# Mutating a nanobody against a BolA family regulator

An arginine stands on a helix of the target, a BolA family transcriptional regulator from Pseudomonadota, with its long, positively charged side chain between an alanine on the preceding turn and a neighbouring leucine. The binder is a 124-residue nanobody.

Target sequence: MTSTLDLIREKLAVLEPEHISLEDDSAAHAGHAGAREGGHYQLTIVSAAFTGLNRVARHRLVYQTLGELMQTRIHALAIQALSPDEL

Starting nanobody: QVQLVESGGGLVQPGGSLRLSCAASGFTDNFIIVAWFRQAPGKEREGVSWLLIIRDSTTYVDSVKDRFTISRHNANNTVYLQMNMLKPEDTAIYYCAAWGRVLVGGGADVKLYWGQGTQVTVSS

Predicted structure:
Amino acid sequence: MTSTLDLIREKLAVLEPEHISLEDDSAAHAGHAGAREGGHYQLTIVSAAFTGLNRVARHRLVYQTLGELMQTRIHALAIQALSPDEL
Amino acid sequence: QVQLVESGGGLVQPGGSLRLSCAASGFTDNFIIVAWFRQAPGKEREGVSWLLIIRDSTTYVDSVKDRFTISRHNANNTVYLQMNMLKPEDTAIYYCAAWGRVLVGGGADVKLYWGQGTQVTVSS
Repeated sequence: MTSTLDLIREKLAVLEPEHISLEDDSAAHAGHAGAREGGHYQLTIVSAAFTGLNRVARHRLVYQTLGELMQTRIHALAIQALSPDEL
Repeated sequence: QVQLVESGGGLVQPGGSLRLSCAASGFTDNFIIVAWFRQAPGKEREGVSWLLIIRDSTTYVDSVKDRFTISRHNANNTVYLQMNMLKPEDTAIYYCAAWGRVLVGGGADVKLYWGQGTQVTVSS
């Protein structure tokens, strides 16, 4: 059974990230016992694909690369997207 | 205005080959990723191959790895998908896609462009 984290990593592989850190924040955002607040993720990603893009464009590239996961599996995604030359 | 137009689809026997072409026009030197997607009847559209322009590197889903090759020819602004050892399960509408930098207001943005699709049918 493929986890949402695994699916996210697979989709983002096309950006050939030099670094990727992905955390499931769903428990931190759960409101009540039994509440289904799943699908909250924190992403840090370093990729040459972001070179020359501003923050909004980087987020859009990530959203578009994730495609249908943004509509089906991901409720909220916090993104820190960096190009390698910014390190 | 970026436009993507696919061609090269058709009917082919199992084990055969086809080369799909995607003619690109507009601001094509601003592409970040070019890709091929496919949609089989009753299934969701899925990506099959990507070319990351800045690294000139390719990525494939496992089901087409070693059978399909994505490439780009700068001189004619065309993206290709060479499909070898075709199987009935490769039957689908194939779409060319591109992520491109666009200049919008106060800075760069990214837009996803789609072609209209070309039918590939693999049948004995």

All structures and outcomes here are computed, and none is measured. Numbering runs sequentially along each chain and follows no antibody scheme. Every mutation is in the nanobody, and each mutant is compared with the baseline, the best design so far. The first baseline is the starting nanobody, which has no reliably predicted binding position.

## 1. I33L/V110G

The I33L/V110G variant, altered in CDR1 and CDR3, is predicted to bind the target worse. One mutation moves a side-chain branch and the other removes a side chain. Neither design docks reliably, so contacts cannot explain the difference.

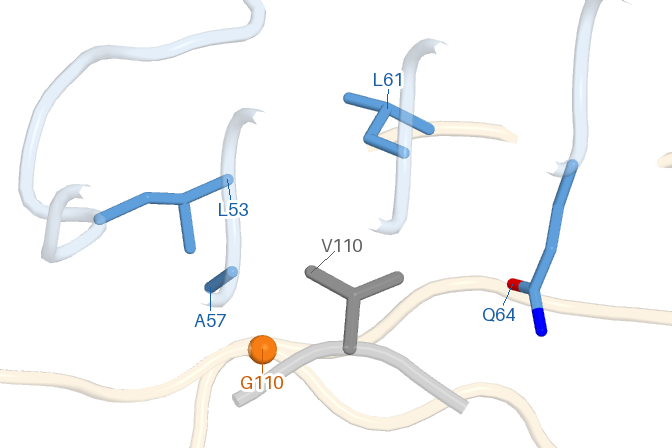
V110G near target Leu53, Ala57, Leu61 and Gln64, with the old side chain gray, the new one orange and target residues blue. These views use one predicted model apiece and draw its polar contacts as dashes; a bond that most other predictions lack is treated as absent in the text.

## 2. R55D

Modelled binding after R55D is worse than that of the baseline. This CDR2 mutation replaces a long positive side chain with a short negative one. The placement is uncertain before and after, leaving no particular interaction to blame.

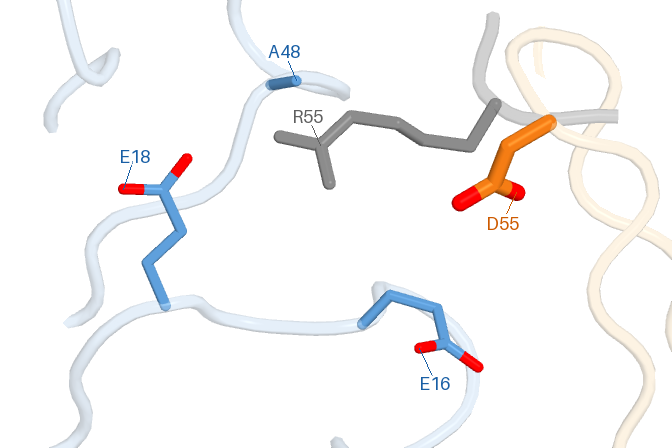
R55D with target Glu16, Glu18 and Ala48.

## 3. D109F/V110T

Predicted affinity for the D109F/V110T variant goes down. CDR3 trades a charge for an aromatic ring and gains a hydroxyl next door. Again there is no dependable complex to interpret, and the starting sequence remains the baseline.

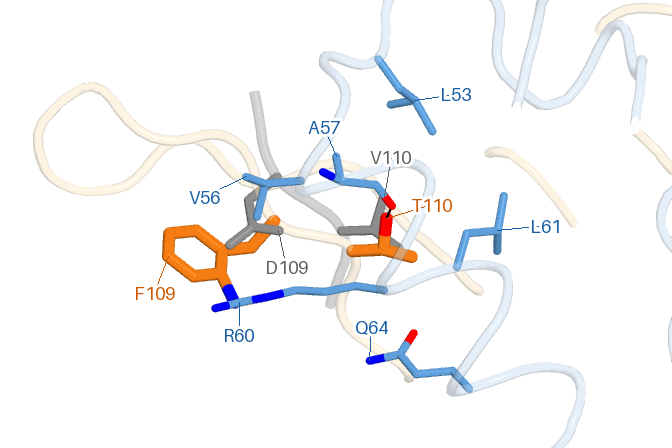
D109F/V110T with target Leu53, Val56, Ala57, Arg60, Leu61 and Gln64.

## 4. I33L

The I33L variant is predicted to bind far better and becomes the baseline. The nanobody now takes up a defined position, with Leu33 of CDR1 just grazing target Val14 and Leu15. So light a contact hardly explains the gain, and leucine may instead help shape the binding loops.

Mutant 1 differs from this design only by V110G, so removing Val110 is enough to cancel the predicted benefit.

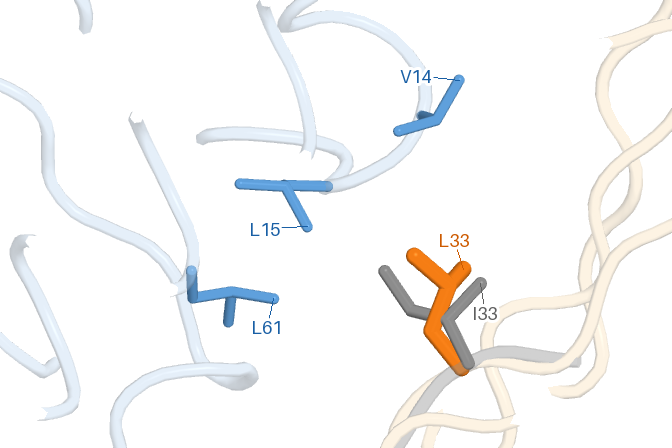
I33L with target Val14, Leu15 and Leu61.

## 5. L52F/L112G

Computed binding after L52F/L112G is far worse than that of the baseline. In the baseline, Leu52 of CDR2 rests against target Leu15 and Glu16, and Leu112 of CDR3 against target Gln64. The mutant cannot be placed reliably. The ring may crowd the first patch, or glycine may leave the second bare.

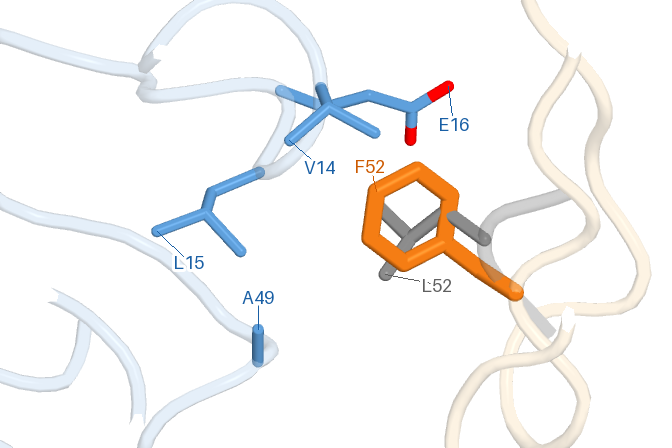
L52F with target Val14, Leu15, Glu16 and Ala49.

## 6. W99L/D109W

Predicted affinity for the W99L/D109W variant drops sharply, and the docking becomes uncertain. In the baseline's CDR3, Trp99 lies against target Leu61 and hydrogen-bonds to Gln64, while Asp109 forms a salt bridge with target Arg60. Leucine has no side-chain hydrogen-bond donor and tryptophan has no negative charge, so either mutation could be responsible.

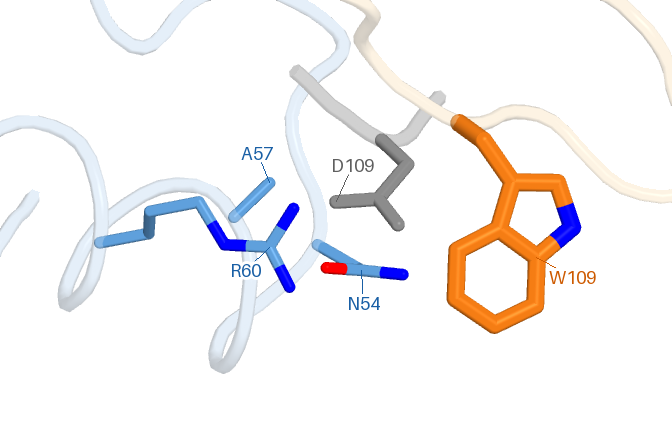
D109W with target Asn54, Ala57 and Arg60.

## 7. G105S/A108F

The G105S/A108F variant is expected to bind better, and both CDR3 mutations carry forward. Position 105 makes no lasting target contact as glycine or serine. Ala108 forms backbone-to-backbone hydrogen bonds with target Gly52 and Asn54 and touches Leu53. Phe108 keeps all of this and also packs against Gly52.

Glycine leaves the target's backbone exposed, offering a surface that a flat ring can cover. That is a plausible source of the gain, though Ser105 could contribute through loop shape.

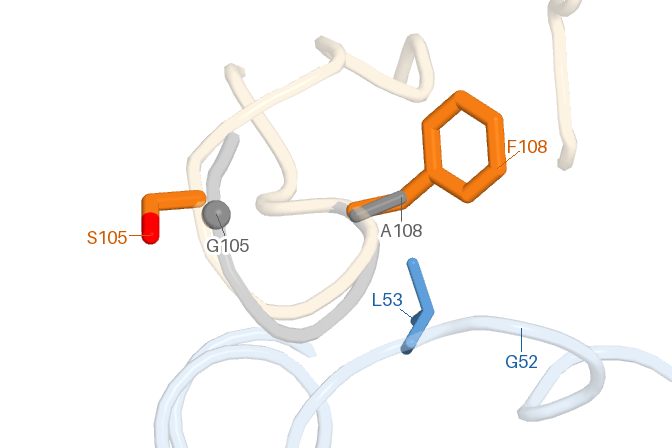
G105S/A108F with target Gly52 and Leu53.

## 8. W50H/V104L

Modelled binding after W50H/V104L is far worse than that of the baseline, with no settled placement. Trp50 of CDR2 normally covers target Val14, whereas Val104 of CDR3 only brushes target Asn54. The smaller, more polar histidine is probably a poorer partner for valine, but the two mutations are not separated.

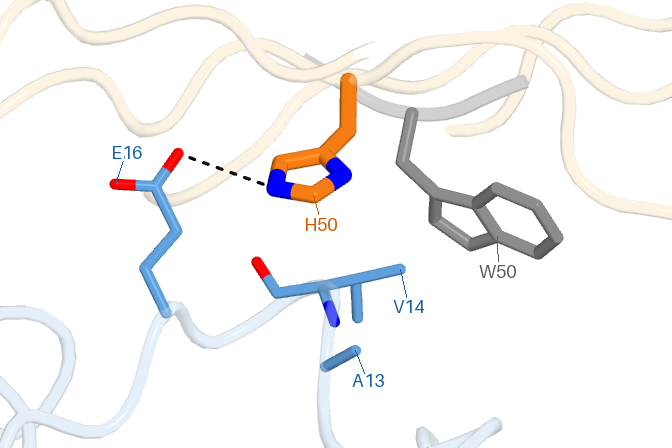
W50H with target Ala13, Val14 and Glu16.

## 9. L33G

Predicted affinity for the L33G variant falls steeply. The faint contact with target Val14 and Leu15 goes, along with any reliable docking. Since isoleucine also gives no defined complex, hydrophobicity alone seems insufficient at this CDR1 position. Leucine's particular shape may support the surrounding loops.

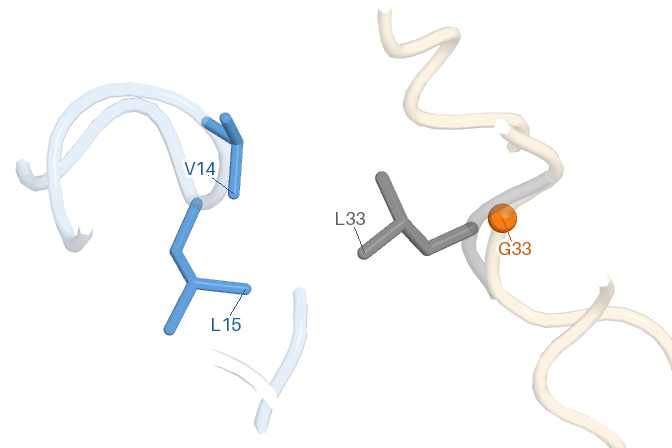
L33G with target Val14 and Leu15.

## 10. I32D/I54L

The I32D/I54L variant is predicted to bind far worse and has no dependable position on the target. In the baseline, Ile32 of CDR1 nestles against target Ala49 and Leu53, and Ile54 of CDR2 against target Ala48. Putting a charge on that nonpolar patch looks costly. Still, position 33 shows that exchanging isoleucine and leucine can matter too.

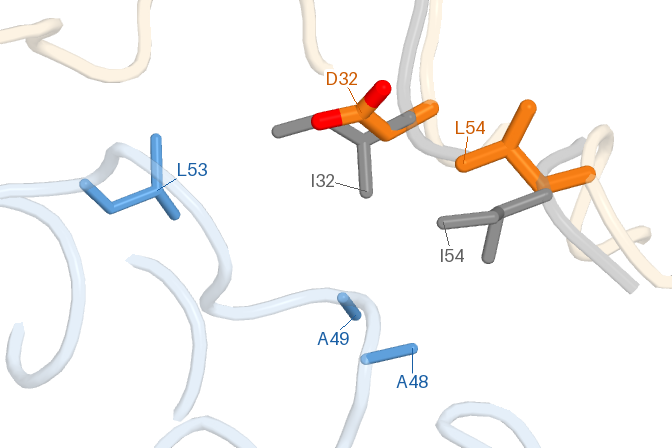
I32D/I54L with target Ala48, Ala49 and Leu53.

## 11. R55H/V110E

Computed binding after R55H/V110E is far worse than that of the baseline, and the placement is again uncertain. The baseline's Arg55 forms a salt bridge with target Glu18, which the shorter, mostly neutral histidine is unlikely to reproduce. Its Val110 sits against target Leu53, Ala57 and Arg60. Glutamate might seem to suit that arginine, but its charge would also face nonpolar neighbours. Either mutation could account for the loss.

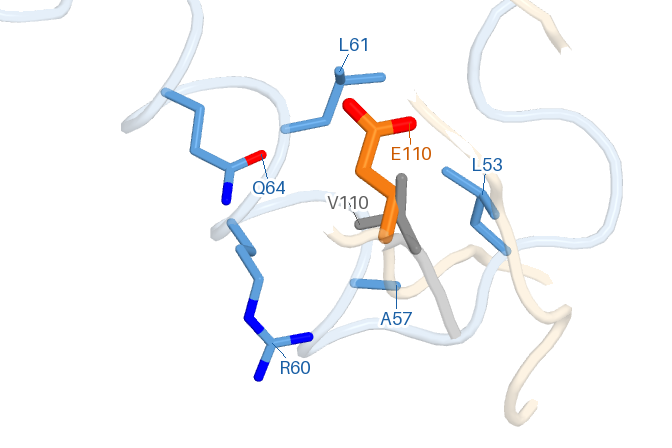
V110E, laid onto the earlier design's pose, with target Leu53, Ala57, Arg60, Leu61 and Gln64.

## 12. S57G/R101K

Predicted affinity for the S57G/R101K variant goes up, making it the new baseline. In CDR2, Ser57 hydrogen-bonds to target Glu16 and packs against it, whereas Gly57 only skims it. In CDR3, Arg101 has marginal contact with target Thr51 and Leu53, whereas Lys101 hydrogen-bonds to the Thr51 backbone and lays its chain along Leu53.

The slimmer lysine may fit this target loop well enough to outweigh the lost serine bond, although glycine's flexibility could also help.

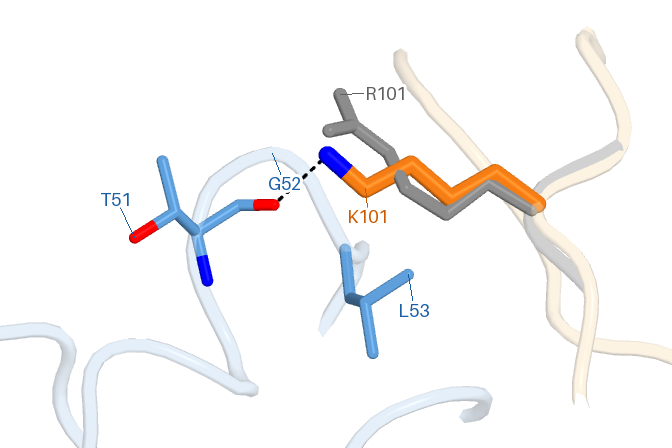
R101K with target Thr51, Gly52 and Leu53.

## 13. L52S/G107I

The L52S/G107I variant is expected to bind far worse and does not dock convincingly. Serine removes much of the surface that Leu52 presents to target Leu15 and Glu16. Isoleucine adds bulk in CDR3 where Gly107 passes lightly by target Gly52. Both larger and smaller replacements for Leu52 now accompany large losses, which suggests a size preference, though each comes with another mutation.

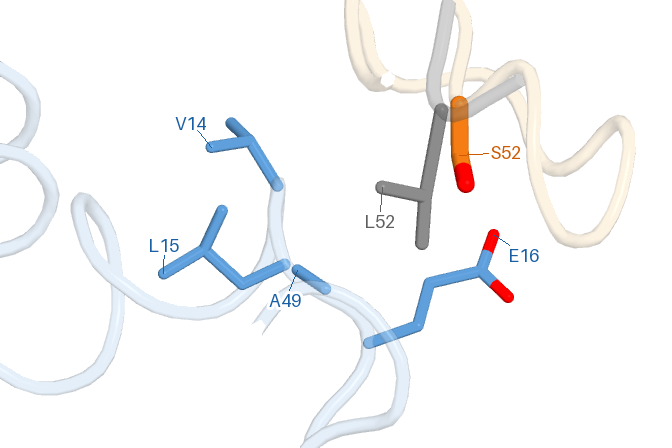
L52S, laid onto the earlier design's pose, with target Val14, Leu15, Glu16 and Ala49.

## 14. G57A/K101P

Modelled binding after G57A/K101P is far worse than that of the baseline. Ala57 of the nanobody makes fuller contact with target Glu16 than glycine does, and Leu52 gains contact with target Ala49. Pro101, however, loses both the hydrogen bond to target Thr51 and the packing against Leu53. Proline cannot donate a hydrogen bond and constrains the backbone, making it the likelier cause.

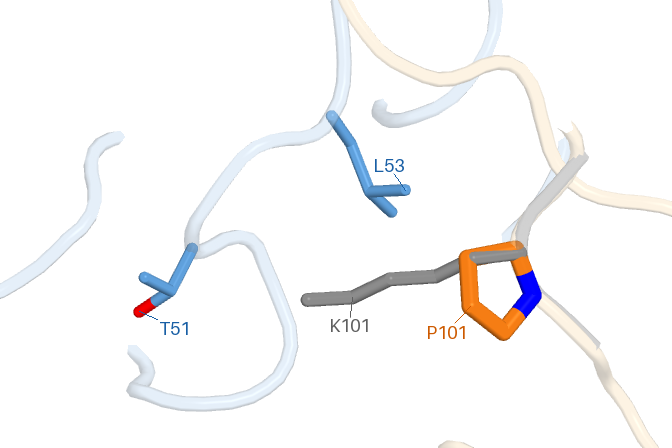
K101P with target Thr51 and Leu53.

## 15. K101R/F108S

Predicted affinity for the K101R/F108S variant goes down. Arg101 keeps the hydrogen bond to the backbone of target Thr51 but lacks lysine's packing against Leu53. Ser108 still touches target Leu53 and holds the backbone bond to Asn54, but loses both the packing and the bond at Gly52. A looser fit along this target loop probably explains the decline, with each mutation's share unknown.

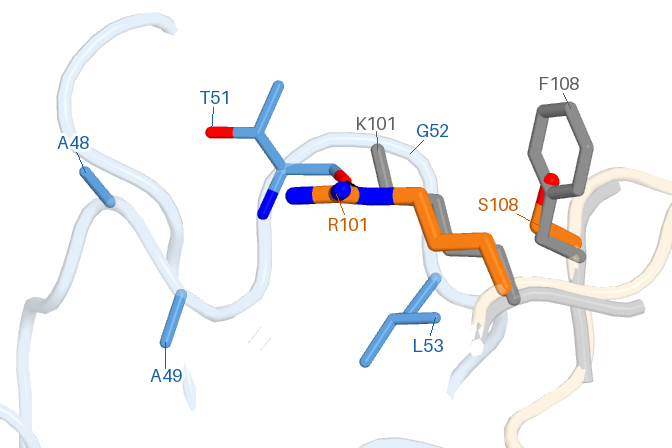
K101R/F108S with target Ala48, Ala49, Thr51, Gly52 and Leu53.

## 16. R55N

The R55N variant is predicted to bind far worse. Arg55's salt bridge with target Glu18 gives way to a hydrogen bond from Asn55 to target Glu16, and the nanobody's Lys101 also loses its packing against target Leu53. This single mutation suggests that arginine's reach and positive charge help seat the whole nanobody. That reading also fits the poorer predictions with aspartate and histidine here.

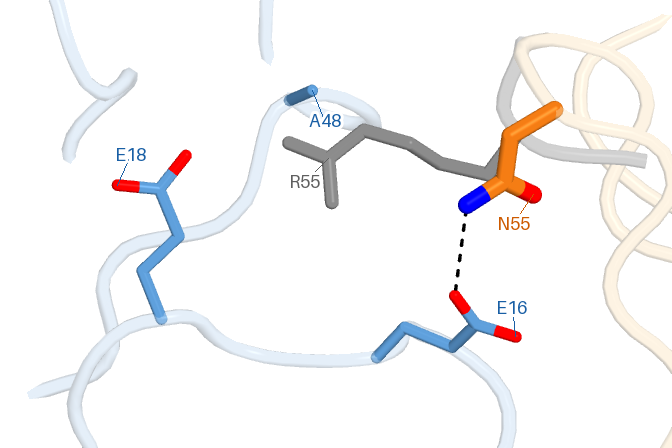
R55N with target Glu16, Glu18 and Ala48.

## What the predictions favor

The best design is mutant 12, which carries I33L/S57G/R101K/G105S/A108F. It has a confidently modelled interface and is predicted to bind far better than the start.

Final nanobody: QVQLVESGGGLVQPGGSLRLSCAASGFTDNFILVAWFRQAPGKEREGVSWLLIIRDGTTYVDSVKDRFTISRHNANNTVYLQMNMLKPEDTAIYYCAAWGKVLVSGGFDVKLYWGQGTQVTVSS

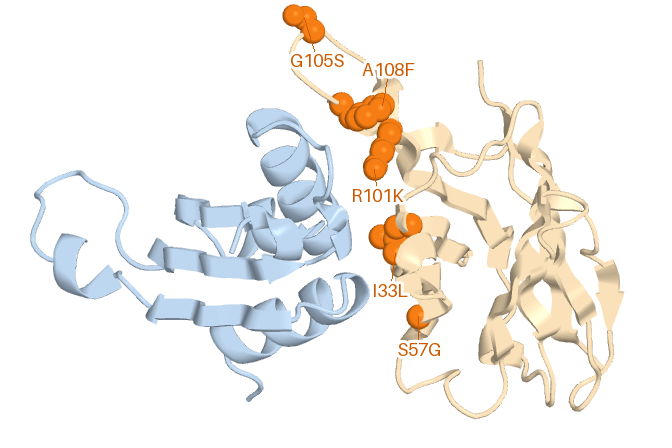
The final complex, with the target pale blue, the nanobody pale orange and side chains that differ from the start as orange spheres.

The predictions favor nonpolar packing held between complementary charges. The nanobody's Arg55 pairs with target Glu18, and its Asp109 with target Arg60. Single mutations give the clearest support to Arg55 and to Leu33, despite the leucine's light contact, and the comparison of mutants 1 and 4 supports Val110.

The other preferences rest on contacts and paired mutations. Trp50, Thr59 and Leu52 cover the target's Val14 to Glu16 stretch, while Ile32 and Ile54 meet target Ala49 and Ala48. The target's Thr51 to Asn54 loop suits backbone hydrogen bonds combined with packing, supplied by a slender lysine at 101 and an aromatic ring at 108. Along the target helix, Val110 meets Ala57 and Arg60, Trp99 covers Leu61 and bonds to Gln64, and Leu112 adds contact with Gln64. Framework Glu44 sits near target Glu68, a possible repulsion that remains untested.

The models argue against removing either salt bridge, putting charges on the nonpolar patches, shrinking the packing side chains or placing proline at 101.